Mutating a minibinder against an immunity protein 63 domain

The binder covers a mixed surface of helices, strands and loops on an immunity protein 63 domain-containing protein from the Rhizobium/Agrobacterium group. The strands expose aromatic side chains, while the helices and loops present many charges of both signs. The binder has 63 residues and three helices. Every structure and outcome here reflects a computer's prediction of the interface, and none comes from an experiment.

Target sequence: MDAIDTLHDYILALWAGAADTPFPPIPRSARGDGTVYVEWRRGSYWLICEERGEEYWRREATDMDDAAFQLMSIVAGEVVRDRELAVREKADRRSTGSDDYSRWNWMYQEIELMSAIKESYGARTRANYAQVLTRSPLSKDEIDAARYPIPSTLI

Starting binder: RRMTRREALRELRELRRRFSRINAFGALDPDSPVAREFERRLRRLERYVPDARYELDEIESLR

Each mutant is compared with the parent, meaning the best design so far. All mutations are in the binder.

1. P50, in binder helix 3, makes no lasting contact with the target. What does P50A do? It is expected to hurt badly, and the parent stays. The mutant cannot be placed on the target with confidence. Contacts do not explain this, though proline restricts the backbone and may help set the position of helix 3.

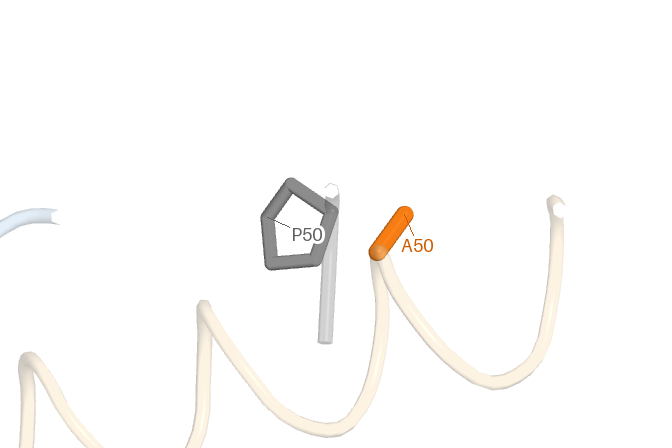
P50A is overlaid on the parent's pose, with the old side chain gray and the new one orange; target residues, blue in close-ups, are too distant to appear. These views use one predicted model apiece and draw its polar contacts as dashes; the text goes by what most predictions agree on, which may be fewer bonds.

2. R21, in binder helix 1, lies against target G34 and T35, forms a backbone hydrogen bond with target W57 and makes a salt bridge with target E78. How does R21L fare? The mutation is expected to hurt and is dropped. No reliable binding arrangement emerges. Leucine is shorter and uncharged, so it probably cannot both reach the target loop and pair with the acid.

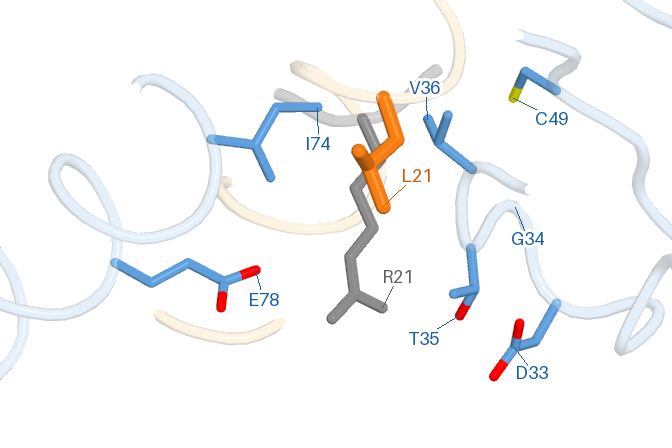
R21L is shown with target D33, G34, T35, V36, C49, I74 and E78.

3. What follows from E58H, which replaces a helix 3 glutamate that pairs with target R81 and rests against target R103 and W106? Little change is expected, so the parent stands. The histidine finds no consistent partner, while binder R21 gains a hydrogen bond to the backbone of target D33. Either the glutamate's contacts are worth little or the new bond offsets their loss.

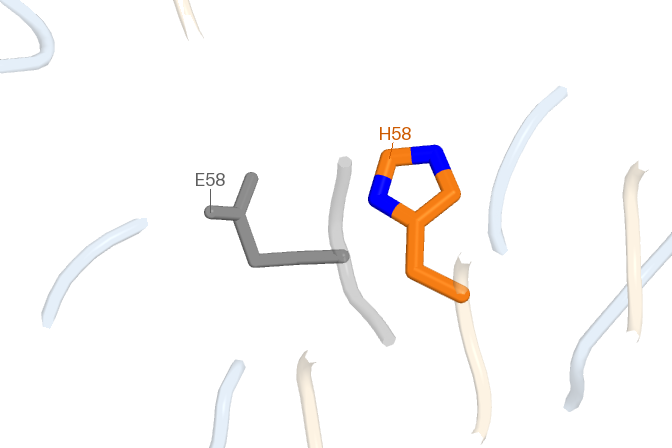
E58H is shown with the parent overlaid on the new pose and no target residue near enough to draw.

4. S61, near the end of binder helix 3, only grazes target V132 and R135. Does S61V make a difference? It is expected neither to help nor to hurt, and is not kept. Valine settles against target N128, Y129 and V132, with a backbone hydrogen bond to N128, and binder Y54 reaches target R103. However, binder E37 loses its salt bridge to target R52, which may cancel these gains.

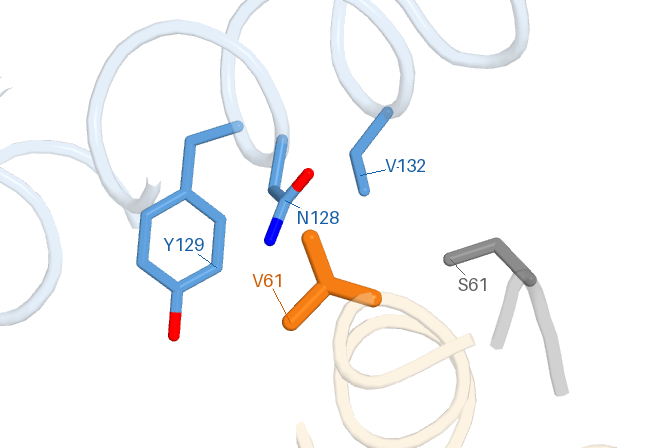
S61V is shown by target N128, Y129 and V132, with the parent overlaid on the new pose.

5. A27, in the binder loop after helix 1, touches target W57. What comes of A27L? The mutant is expected to perform much like the parent, which is retained. Leucine makes no persistent contact with the target. Its extra hydrophobic surface probably earns nothing because it is not buried against a partner.

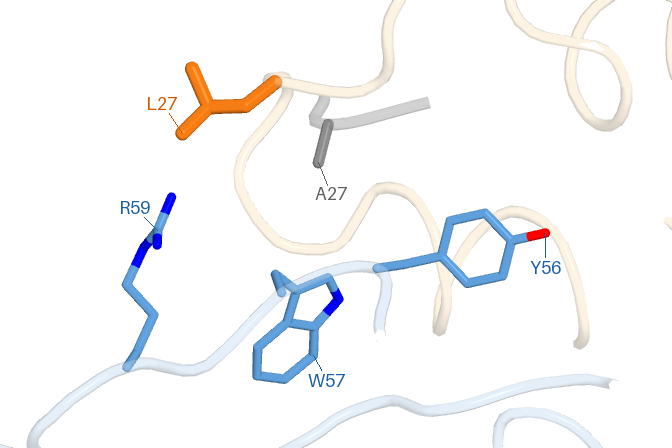
A27L is shown with target Y56, W57 and R59.

6. D51, in binder helix 3, sits near another negative charge, target D99. Does D51E matter? This mutation is expected to help, and the mutant becomes the parent. The glutamate forms a salt bridge with target R88 and leans on target Y101. Its extra methylene probably carries the same charge to a more suitable partner. Elsewhere, binder A24, Y54 and S61 gain contact with target I74, R103 and R135 respectively, while binder R17 leaves target E78 and binder F25 leaves target W57.

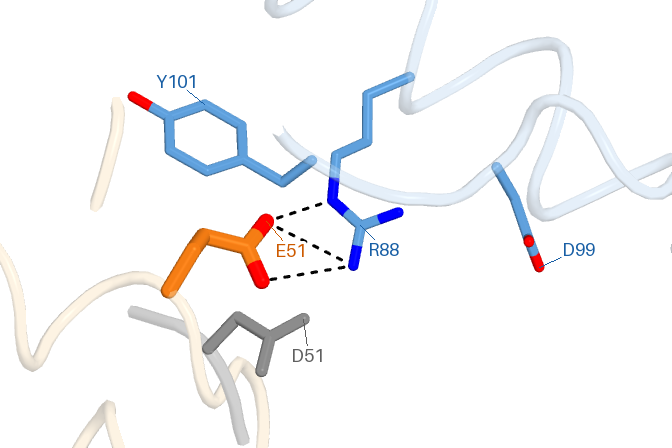
D51E is shown with target R88, D99 and Y101.

7. In this parent, L9 of helix 1 just brushes target D92. What is the effect of L9H? It is expected to hurt severely, so leucine stays. Histidine lies against target L85 and E89, and binder L12 and R17 pick up contacts, but binder Y54 loses a hydrogen bond to target S139. The contacts hardly explain so large a setback. A polar ring may be a poor neighbor for target L85, or may weaken the binder's helix.

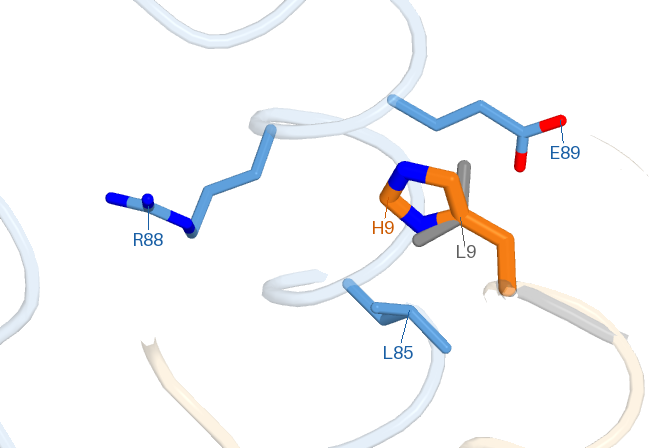
L9H is shown by target L85, R88 and E89, with the parent overlaid on the new pose.

8. Binder loop residue A24 nestles against target W57 and I74. How does A24R compare? No real difference is expected, and the parent is unchanged. Arginine keeps both contacts and adds a hydrogen bond to target S73, while binder F25 regains target W57. Losses elsewhere may balance this: binder R17 gives up its salt bridge to target D82, binder I22 its backbone hydrogen bond to target W57, and binder S61 its contact with target R135.

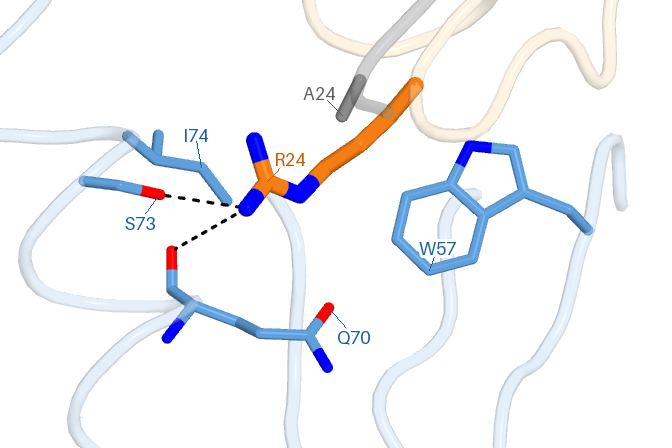
A24R is shown with target W57, Q70, S73 and I74.

9. I22, in binder helix 1, presses on target Y56 and has a backbone hydrogen bond to target W57. What happens with its isomer, in I22L? The swap is expected to hurt and is discarded. Leucine makes the same contacts, so they offer no explanation. Isoleucine branches closer to the backbone, and that shape may fit the tyrosine ring or the binder's own core better than leucine's does.

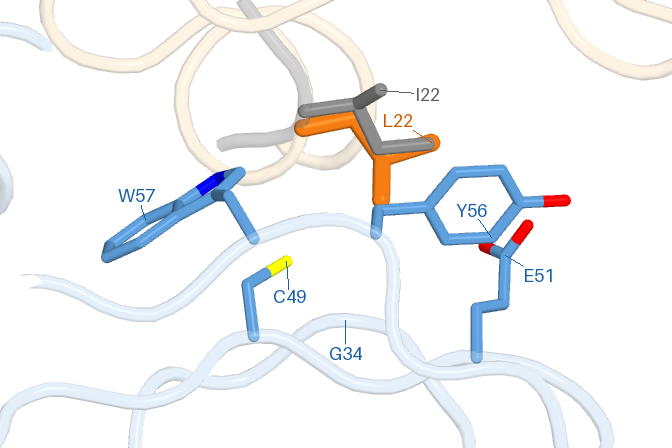
I22L is shown with target G34, C49, E51, Y56 and W57.

10. R16, in binder helix 1, lies along target Y101 and hydrogen bonds to it. Where does R16I leave the design? It is expected to hurt, and the parent remains. Isoleucine touches target R81 instead. Binder E58 pairs with that arginine and binder R5 meets target R93, but binder Y54 and S61 lose their links to target S139 and R135. A branched hydrophobic residue probably suits these polar surroundings poorly, and it is also less favorable in a helix.

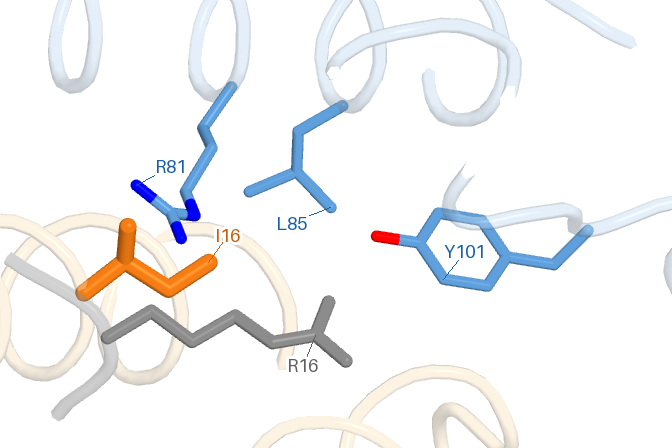
R16I is shown with target R81, L85 and Y101.

11. R5, early in binder helix 1, rests on target D92 and forms a salt bridge with it, but also lies near the positive target R88. What does R5Y bring? The prediction is that it hurts greatly, and it is rejected. Tyrosine merely skims target R93 and R94. Binder R6 gains a salt bridge to target E89, while binder Y54 loses its hydrogen bond to target S139. Pairing with an acid in this target loop appears to outweigh the nearby repulsion.

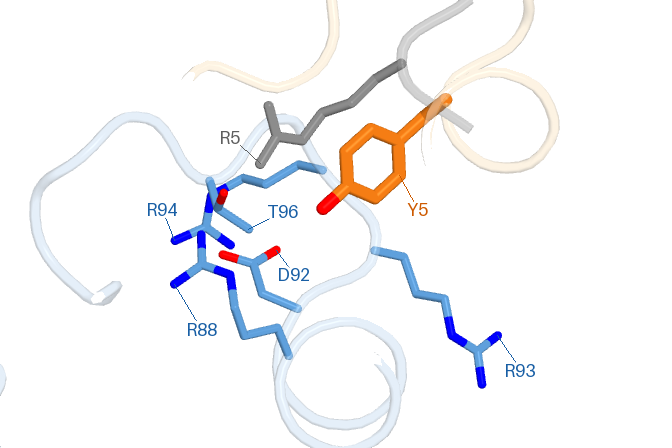
R5Y is shown with target R88, D92, R93, R94 and T96.

12. Binder R16 still contacts target Y101 and hydrogen bonds to it. What about R16Q? This change is expected to help and is carried forward. Glutamine itself has only a glancing contact with Y101. Binder R6 now touches target E89, binder R10 forms a salt bridge with that acid, and binder F25 returns to target W57. Binder I22 loses its backbone bond, and binder A24 and S61 part from target I74 and R135. Unlike isoleucine, glutamine removes a positive charge near target R81 while staying polar and suited to a helix, which may let helix 1 settle better.

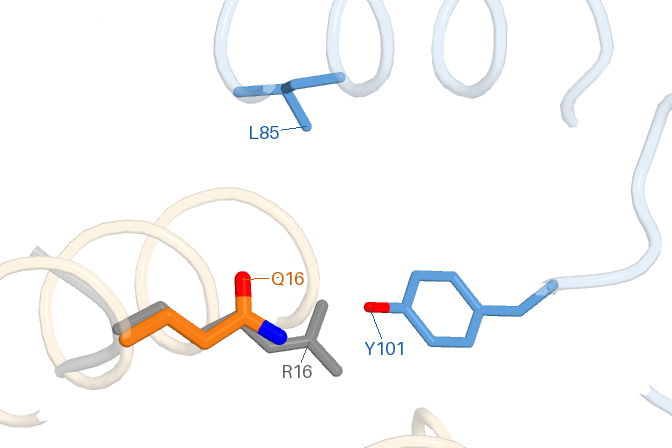
R16Q is shown with target L85 and Y101.

13. The parent now carries D51E and R16Q, and its P50 still has no regular partner on the target. How does P50A behave here? Once more it is expected to hurt badly, and proline stays. The mutant again has no dependable placement on the target. The same result in different parents supports a role for proline in shaping the binder.

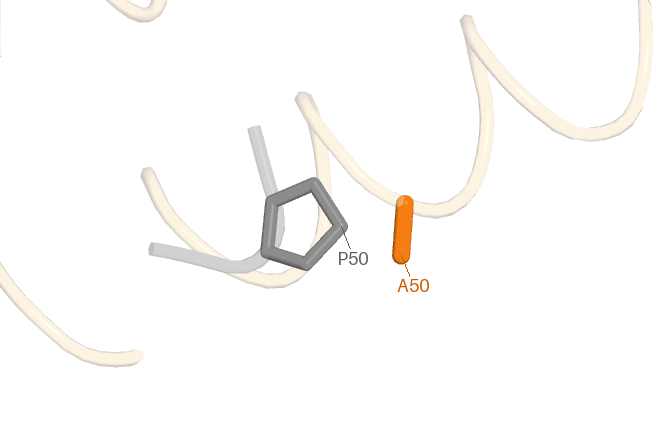
P50A is overlaid on the parent's pose, with no target residue near enough to draw.

14. Binder I22 now touches only target Y56. What does an aromatic ring do there, in I22F? The expected effect is neutral, so isoleucine is kept. Phenylalanine spreads across target G34, C49, E51 and Y56. Binder R5 pairs with target D92, binder F25 trades target W57 for F69, and binder R6 moves from target E89 toward the like charge of target R93. These shifts may offset the broader packing. Since leucine does worse in an earlier parent, shape seems to matter beyond hydrophobicity alone.

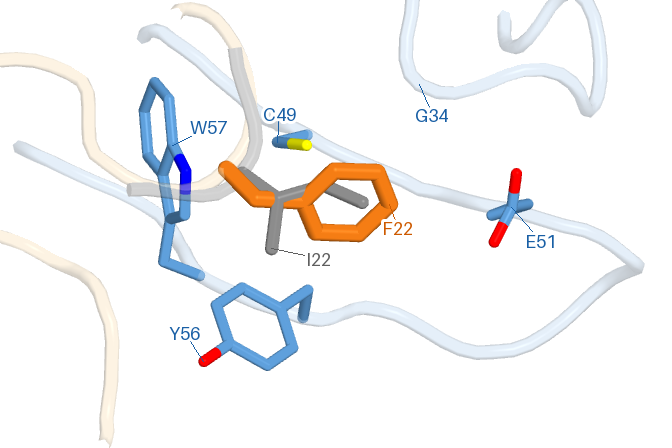
I22F is shown with target G34, C49, E51, Y56 and W57.

15. F25, in the binder loop, covers target W57, R59 and Q70. What is the result of F25V? It is expected to leave the design about where it was, and is not adopted. Valine holds on to target W57 and R59 but does not reach Q70, and binder E51 comes near the like charge of target D99. A smaller hydrophobic side chain apparently supplies most of the useful packing.

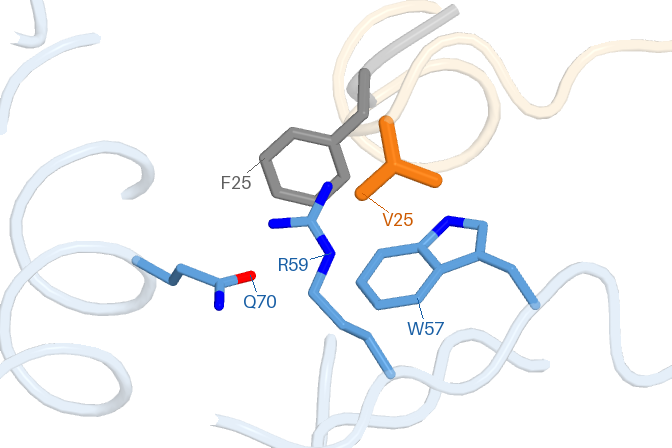
F25V is shown with target W57, R59 and Q70.

16. With R16Q in place, binder A24 touches only target W57. What does A24R do in this parent? Here it is expected to help, and it is kept. Arginine stretches across target W57 and I74 and hydrogen bonds to target Q70 and S73, probably using its hydrocarbon stem for packing and its tip for the polar partners. This time the I74 contact is a gain, and binder R17 keeps its salt bridge to target D82. Only R16Q separates this parent from that of mutant 8, so the benefit appears to depend on it.

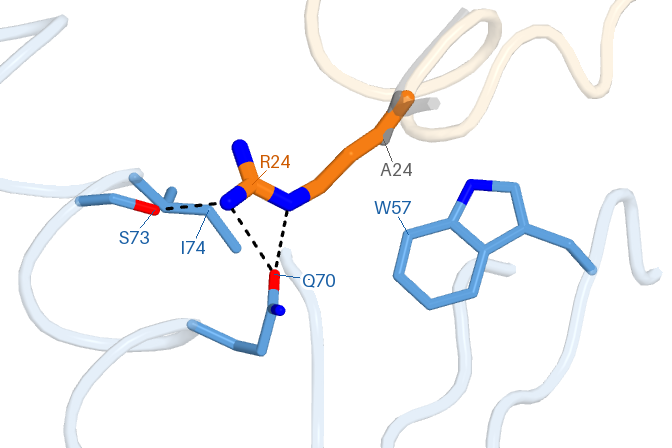
A24R is shown with target W57, Q70, S73 and I74.

The best design overall combines D51E, R16Q and A24R. It is predicted to be far better than the starting binder, and its interface is modelled with confidence.

Final binder: RRMTRREALRELRELQRRFSRINRFGALDPDSPVAREFERRLRRLERYVPEARYELDEIESLR

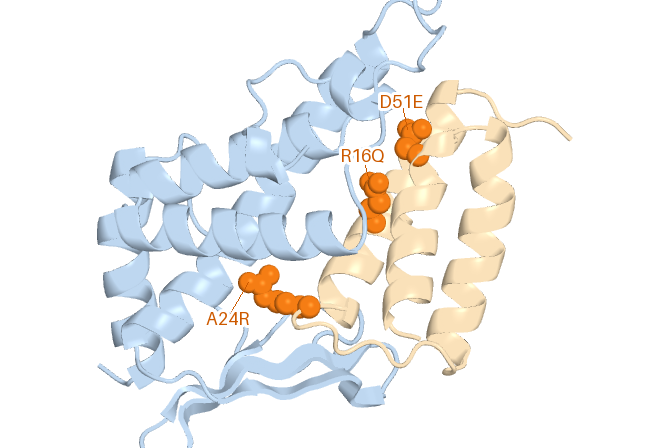
The final complex is shown with the target pale blue, the binder pale orange and the side chains changed by D51E, R16Q and A24R as orange spheres.

What does this target want from a binder? Along helix 1, the predictions favor arginines that reach acids. In the final design, binder R5 pairs with target D100 and binder R21 with target E78, and the uncharged replacements tried at both are expected to hurt. Binder R6 and R10 meet target E89, binder R13 and R17 meet target D82, and binder R18 meets target E51, although no mutant tests these. At binder position 16, neutral, polar glutamine is preferred to arginine or isoleucine.

Over target Y56 and W57, the predictions favor hydrophobic cover: isoleucine or phenylalanine at binder position 22, and phenylalanine or valine at 25. Given glutamine at 16, arginine at 24 adds useful packing and hydrogen bonds. In helix 3, they favor glutamate at 51, long enough to reach target R88 and Y101, beside the untested but well-connected binder Y54.

The mutations tried at binder positions 27, 58 and 61 make little predicted difference. The ones to avoid most are tyrosine at 5, histidine at 9 and alanine in place of P50, even though that proline has no lasting contact with the target. The predictions also disfavor isoleucine at 16 and leucine at 21 or 22.